# Recognition of an archaeal MoaD/ThiS family protein by an antibody Fv

The starting design is an antibody Fv set against a largely helical face and an adjoining loop of an archaeal MoaD/ThiS family protein.

Target: MKVRIEFYATLREKYGKSIEVECDSTLRGAFMAAAEKLGKDFLKEVFDERGNFRDDRIITVNGRNIKDEMIEKLSENARIAVFPPVAGG

Starting design: VH: QVQLQESGPGLVKPSETLSLTCTVSGFSVSSYSNHWVRQAPGKGLEWLGVINRSGRTTYNTPFTSRLTISVDTSKNQFSLKLSSVTAADTAVYYCARESELVIDHWGQGTLVTVSS VL: EIVLTQSPDFQSVTPKEKVTITCRASQSVFIYLHWYQQKPDQSPKLLIKHAKTLDSGIPSRFSGSGSGTDFTLTINSLEAEDAATYYCQQNYTDLYTFGQGTKLEIK

Here is the predicted structure of the unmutated complex.
Amino acid sequence: MKVRIEFYATLREKYGKSIEVECDSTLRGAFMAAAEKLGKDFLKEVFDERGNFRDDRIITVNGRNIKDEMIEKLSENARIAVFPPVAGG
Amino acid sequence: QVQLQESGPGLVKPSETLSLTCTVSGFSVSSYSNHWVRQAPGKGLEWLGVINRSGRTTYNTPFTSRLTISVDTSKNQFSLKLSSVTAADTAVYYCARESELVIDHWGQGTLVTVSS
Amino acid sequence: EIVLTQSPDFQSVTPKEKVTITCRASQSVFIYLHWYQQKPDQSPKLLIKHAKTLDSGIPSRFSGSGSGTDFTLTINSLEAEDAATYYCQQNYTDLYTFGQGTKLEIK
């Protein structure tokens, strides 16, 4: 399925505005497909050292924060947004 | 349906060049990174190298002087050449595709014997 | 070069038992550790990708865990068809490496 990953703030300089990826229907799979395009170190922006989604930054799917909702599967053309930690200013 | 198939001579003389071709179907060879891996009889898997989507190659350290991996997009094929072979190069050779940063499909393998 | 050391090298097991195979990396590979199954005279088959994600079509009795340097493949109720050699593989660095393999046989 095709999804779009958008990068905000300081992440835009590093990774650009957005990318489109083909992935399975999972957020984890979307990030793996993104790392294929952006480089292996990209996954450190979204996964902690245990391989879980980071909770020190905002990640949303279709405008909804993954901390606030269980995301079981993505829809076609889902919009994923990745932000750096909020406290920076 | 993703498929990879190795082809080439099963017997190669010492000091000559081992040459194999992988024909792929169900995907374009230029849209994925493609690998060669070998397995000596009764031994484990040994990674040889990769050619990525941009045509860039990376070779395992022992093979940097002897190994060439190349792609022919018009035939949907990628190839291996290993020069100056010895009996230690006798192995089953696999081609494989990488997607989403993992090797996800393998050919059936072809045995290459290096012998006089 | 990152060396992957599997344990055990060989294990003879009874059907329906739980089997655990470990893979230790000489330095961190983050989550870039994958598991392959190879049956006699067959090519390798992807089982587990990125430490813990089952590949499509892989039975749920297989699971993977770990990150960094210590990884585990578990078969929760071994079936006769699971007799094979299992390999871990890392691609965190540009020089891909495999573990030496773990051979499982059925008693």

Binder residues carry H: or L: for the heavy or light chain and are numbered sequentially along each; target residues have no prefix. All structures and binding changes are a model's predictions, not measurements.

In CDR-L1, L:Phe30, L:Ile31 and L:Tyr32 together cover Lys40, Leu43, Lys44 and Phe47. CDR-L2 meets Arg28 and Met32, CDR-L3 hydrogen-bonds to Lys40 and Lys44, and CDR-H3 lies across Glu36. Each mutant is made from, and compared with, the best design so far, called the parent sequence.

## 1. L:Thr53Trp

L:Thr53, in CDR-L2, hydrogen-bonds to Arg28. With tryptophan here, the predicted interaction benefits, and the mutant becomes the parent sequence.

The indole rests against Arg28, while L:His50 loses its backbone hydrogen bond to that residue. A broad aromatic face probably suits the arginine better than a small hydroxyl does.

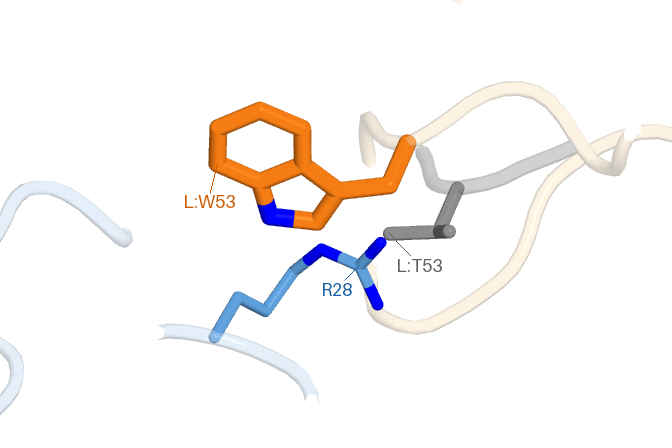
L:Thr53Trp beside Arg28, with the old side chain gray, the new one orange and target residues blue. Throughout, dashed lines are the polar contacts of just the one model drawn; the text goes by what most predictions agree on, which may be fewer bonds.

## 2. H:Arg53Ser/L:Ile31Leu

H:Arg53, in CDR-H2, only grazes Glu36, and L:Ile31 lies against Phe47. Predicted binding is essentially unchanged relative to the parent sequence, which is retained.

Serine makes no lasting contact, while leucine keeps Phe47 and reaches Gly51. Elsewhere, L:Trp53 gains Phe47 and H:Glu100 loses its backbone hydrogen bond to Glu36, so gains and losses may cancel.

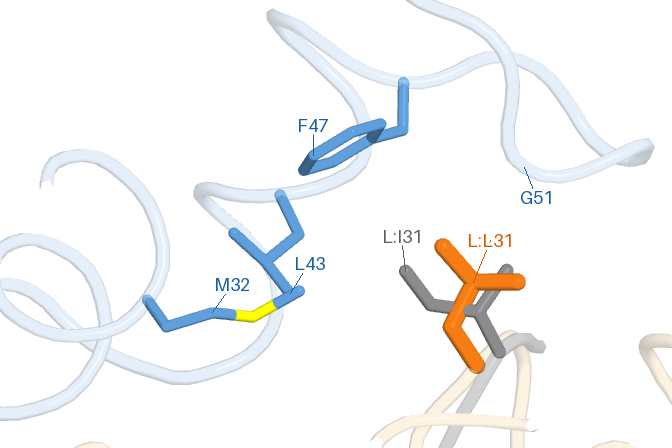
L:Ile31Leu with Met32, Leu43, Phe47 and Gly51.

## 3. L:His50Gly

This replacement removes a CDR-L2 ring that leans on Met32. Computed binding is about the same, and histidine stays.

Glycine has no stable partner on the target, suggesting that the histidine's contact with Met32 contributes little in this setting.

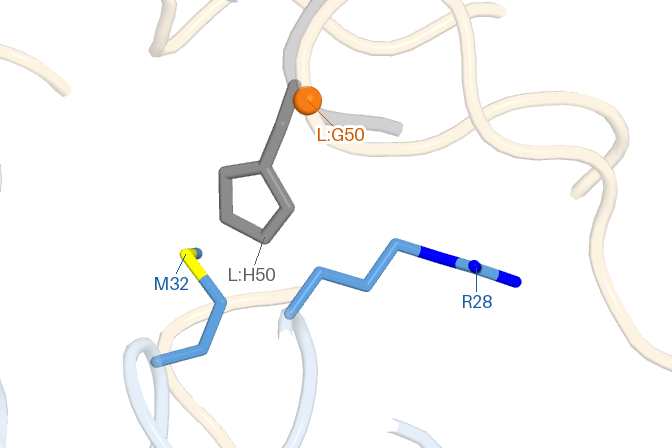
L:His50Gly near Arg28 and Met32.

## 4. L:Asp94Glu

L:Asp94, in CDR-L3, just brushes Lys40. When the longer acid is introduced, modelled binding holds steady, and the parent sequence stands.

Despite its reach, glutamate forms no persistent salt bridge. The position appears peripheral.

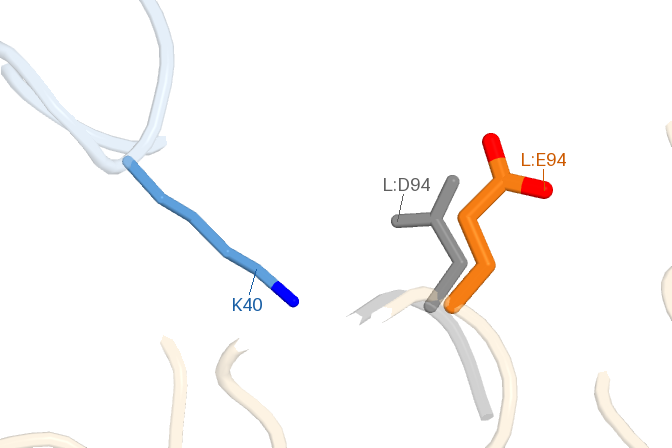
L:Asp94Glu near Lys40.

## 5. L:Phe30Asp

L:Phe30 nestles against Leu43, Lys44 and Phe47. The aspartate mutant is predicted to underperform the parent sequence by a wide margin and is discarded.

The binder can no longer be placed reliably, so new contacts cannot be assigned. A small, strongly hydrated carboxylate is probably a poor substitute for a ring on this largely nonpolar patch, even with a lysine nearby.

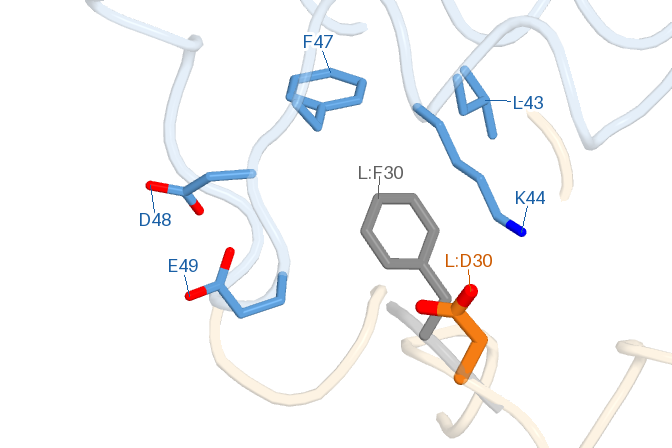
L:Phe30Asp with Leu43, Lys44 and Phe47.

## 6. H:Ser99Asp

H:Ser99, in CDR-H3, makes marginal contact with Glu36. No appreciable effect on affinity is expected from aspartate, and serine is kept.

The new carboxylate lies near that of Glu36. Repulsion might be anticipated, and the contacts do not explain why it is tolerated.

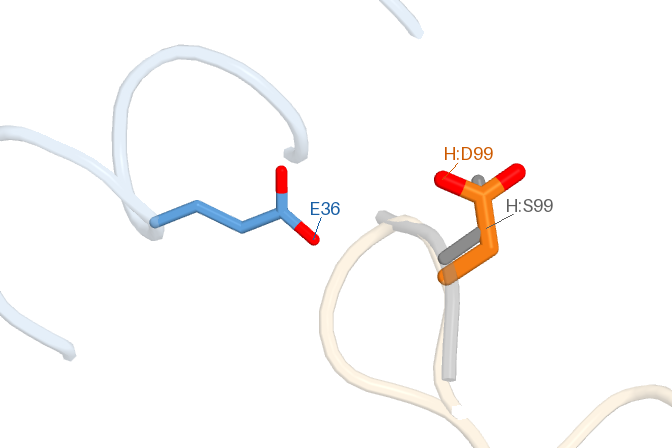
H:Ser99Asp beside Glu36.

## 7. L:Phe30Gly/L:Asn91Asp

L:Phe30 covers Leu43, Lys44 and Phe47, while L:Asn91, in CDR-L3, makes a backbone hydrogen bond to Lys40. The predicted interaction suffers greatly, and neither replacement is kept.

No dependable binding geometry emerges. Loss of the phenyl ring is a plausible cause, in line with mutant 5, but the new aspartate may also contribute.

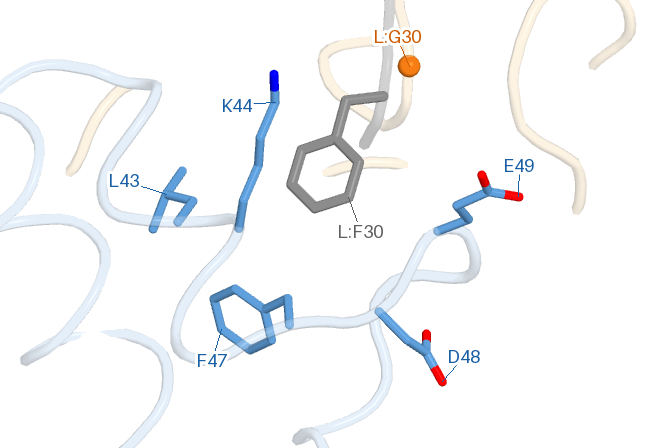
L:Phe30Gly with Leu43, Lys44 and Phe47.

## 8. L:Tyr32Leu

L:Tyr32 presses on Lys40 and Leu43 and hydrogen-bonds to the Lys40 backbone. Much tighter binding is computed with leucine, and this mutant becomes the parent sequence.

Leucine keeps the packing without the hydrogen bond. H:Leu101 shifts from Ala35 to Met32, and L:Ile31 gains Gly51. The smaller side chain may let the neighboring loops settle more snugly, outweighing the lost polar contact.

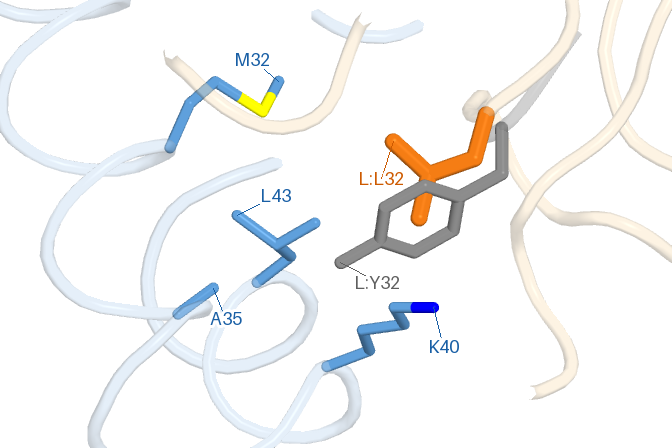
L:Tyr32Leu among Met32, Ala35, Lys40 and Leu43.

## 9. H:Leu101Ile/L:Leu32Trp

H:Leu101 touches Met32, Glu36 and Lys40, with a backbone hydrogen bond to Glu36; L:Leu32 touches Lys40 and Leu43. When both are replaced, predicted binding declines sharply, so the leucines remain.

The complex is too uncertain to read contacts from. A bulky indole or a β-branched isoleucine could crowd the space around Lys40, but their effects cannot be separated.

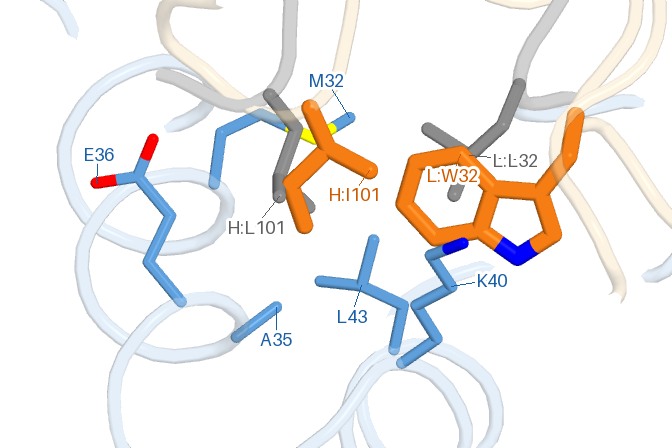
H:Leu101Ile/L:Leu32Trp with Met32, Glu36, Lys40 and Leu43.

## 10. L:Ala51Leu/L:Trp53Tyr

In CDR-L2, L:Ala51 has no consistent target contact, and L:Trp53 lies on Arg28. The double mutant is predicted to outperform the parent sequence and takes its place.

Leucine reaches Arg50, while tyrosine preserves the Arg28 packing and hydrogen-bonds to the Gly51 backbone. L:Phe30 and L:Ile31 gain Glu49, although L:Ser67 loses its hydrogen bond there. Broader coverage of the target loop is the likely advantage, and the credit belongs to the pair.

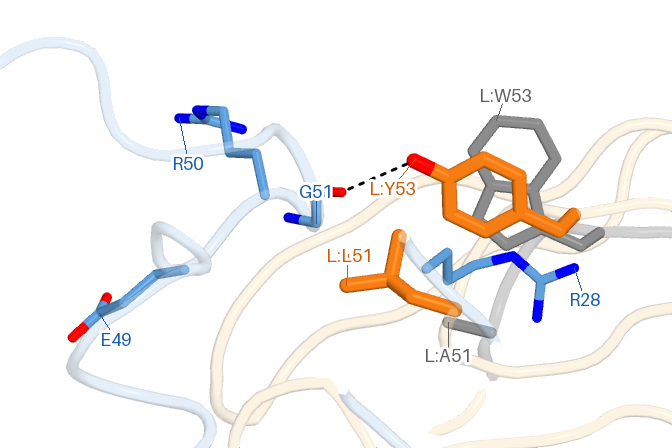
L:Ala51Leu/L:Trp53Tyr with Arg28, Glu49, Arg50 and Gly51.

## 11. L:Tyr92His

L:Tyr92, in CDR-L3, hydrogen-bonds to Asp41 and Lys44. The expected effect of histidine on affinity is negligible, and tyrosine is retained.

Histidine loses those bonds and merely skims Lys40. Hydrogen bonds to charged surface groups compete with water, which may explain their small net value.

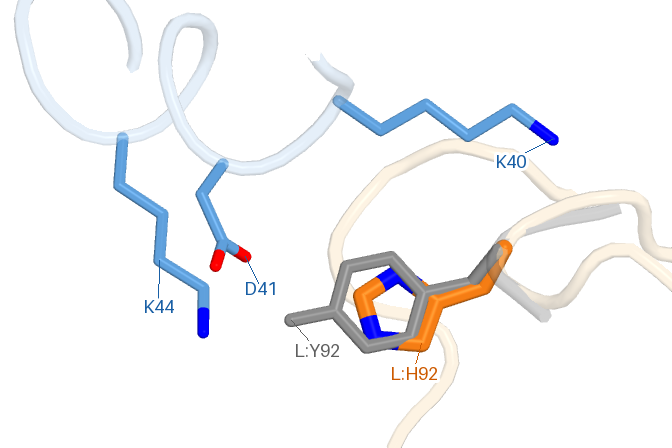
L:Tyr92His near Lys40, Asp41 and Lys44.

## 12. L:Leu32Tyr/L:Lys52Asn

L:Leu32 sits against Lys40 and Leu43; L:Lys52, in CDR-L2, touches Gly51 and hydrogen-bonds to Asn52. The modelled interaction suffers, and the parent sequence is kept.

Tyrosine regains its bond to the Lys40 backbone, and asparagine bonds to Arg28 and the Arg50 backbone. H:Leu101, however, touches Ala35 again and loses its backbone bond to Glu36. Mutant 8 suggests that tyrosine is the liability, though asparagine is not tested alone.

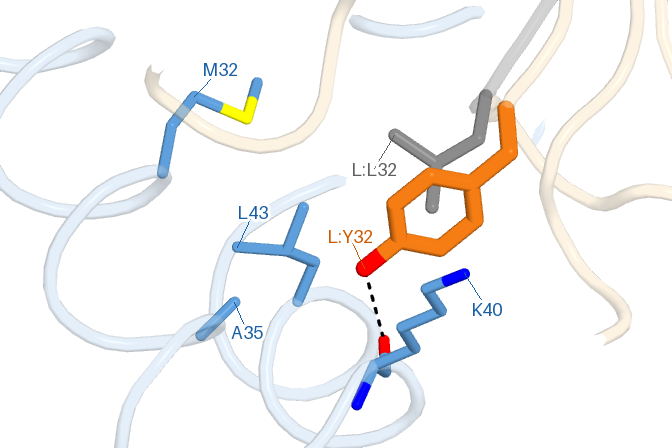
L:Leu32Tyr among Met32, Ala35, Lys40 and Leu43.

## 13. H:Arg53His

In the current parent sequence, H:Arg53 forms a salt bridge with Glu36. Predicted binding is effectively unchanged with histidine, which is not adopted.

Histidine does not engage the target consistently. The bridge seems dispensable, perhaps because its attraction only just repays the cost of desolvating the charges.

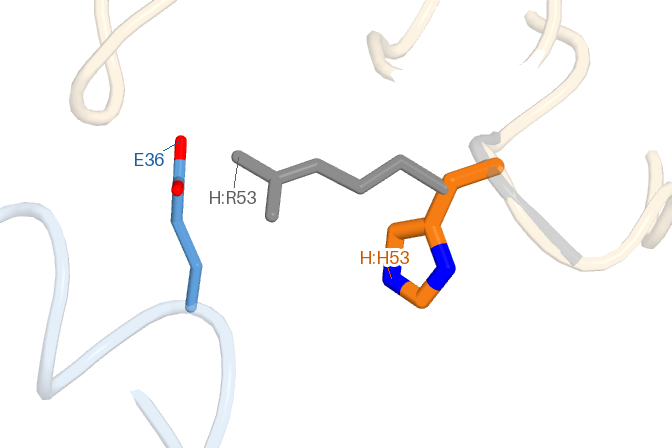
H:Arg53His near Glu36.

## 14. H:Glu100Met

H:Glu100, in CDR-H3, contacts Cys23 and Gly29 and hydrogen-bonds to the Asp24 backbone, close to that residue's negative charge. It also makes a backbone hydrogen bond to Glu36. Computed binding is practically unaltered with methionine, so glutamate stays.

Methionine lies along Cys23, Asp24 and Gly29 and preserves the Glu36 bond. Reach may matter more than charge here.

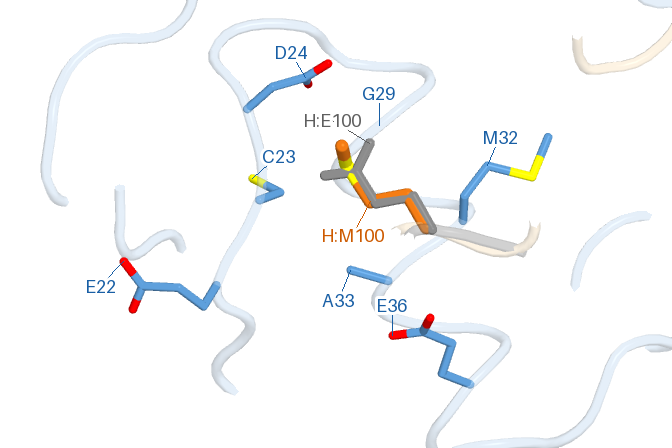
H:Glu100Met with Cys23, Asp24, Gly29 and Glu36.

## 15. H:Glu100Thr/L:Ile31Leu

H:Glu100 extends to Cys23, Asp24 and Gly29, and L:Ile31 rests on Phe47 and Glu49. When these replacements are introduced, predicted binding declines, and both are dropped.

Threonine touches Ala33 instead, keeping the backbone bond to Glu36, while H:Leu101 loses its own. The new leucine contacts Met32 and Phe47. Since it is tolerated in mutant 2, threonine's short, branched side chain is the likelier cause, although the backgrounds differ.

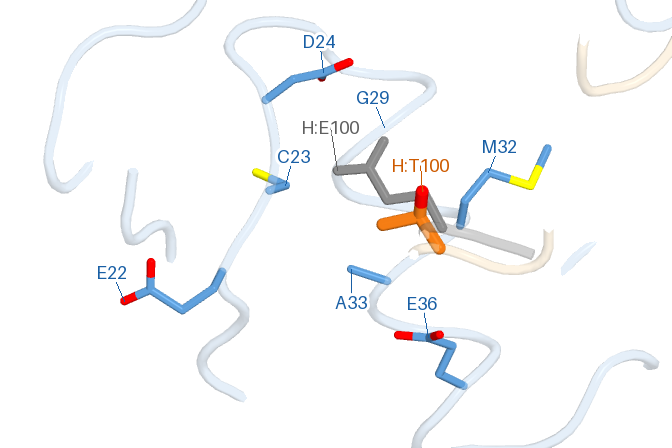
H:Glu100Thr with Cys23, Gly29, Ala33 and Glu36.

## 16. H:Arg53Lys

This replacement exchanges the arginine paired with Glu36 for another cation. The mutant is predicted roughly to match the parent sequence, which stands.

Lysine preserves the salt bridge. Histidine fares similarly without it, so the position appears permissive.

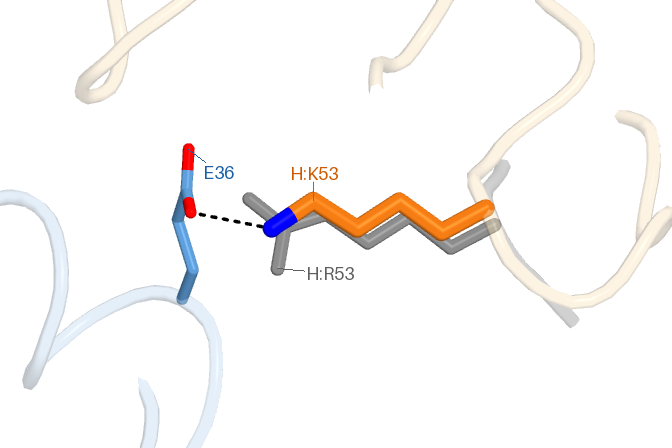
H:Arg53Lys beside Glu36.

## The resulting design and the target's preferences

The best design is mutant 10, carrying L:Tyr32Leu/L:Ala51Leu/L:Thr53Tyr relative to the start. Its interface is confidently modelled, and its predicted binding is far better than that of the starting design.

Final design: VH: QVQLQESGPGLVKPSETLSLTCTVSGFSVSSYSNHWVRQAPGKGLEWLGVINRSGRTTYNTPFTSRLTISVDTSKNQFSLKLSSVTAADTAVYYCARESELVIDHWGQGTLVTVSS VL: EIVLTQSPDFQSVTPKEKVTITCRASQSVFILLHWYQQKPDQSPKLLIKHLKYLDSGIPSRFSGSGSGTDFTLTINSLEAEDAATYYCQQNYTDLYTFGQGTKLEIK

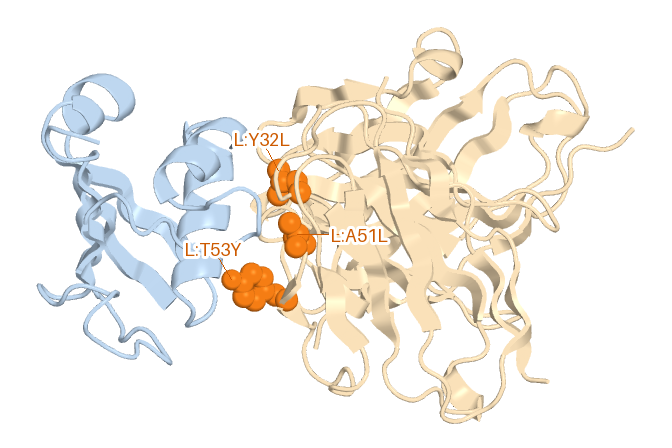
The final complex, with the target pale blue, the binder pale orange and side chains that differ from the start as orange spheres.

The predictions favor a closely fitted nonpolar center: phenylalanine at L:30 over Leu43, Lys44 and Phe47, and leucine at L:32 against Lys40 and Leu43, with H:Leu101 alongside on Met32 and Glu36. They also favor an aromatic ring at L:53 on Arg28, best as tyrosine paired with a leucine at L:51 that reaches Arg50. At H:100, a long side chain, charged or neutral, appears suitable.

The changes to avoid are aspartate at L:30 and tyrosine at L:32. Glycine at L:30, tryptophan at L:32 and β-branched residues at H:100 or H:101 are also suspect, though only from double mutants. The salt bridge at H:53 and the hydrogen bonds at L:92 can each be lost at little predicted cost, so this surface seems to reward well-sized packing groups more than additional polar contacts.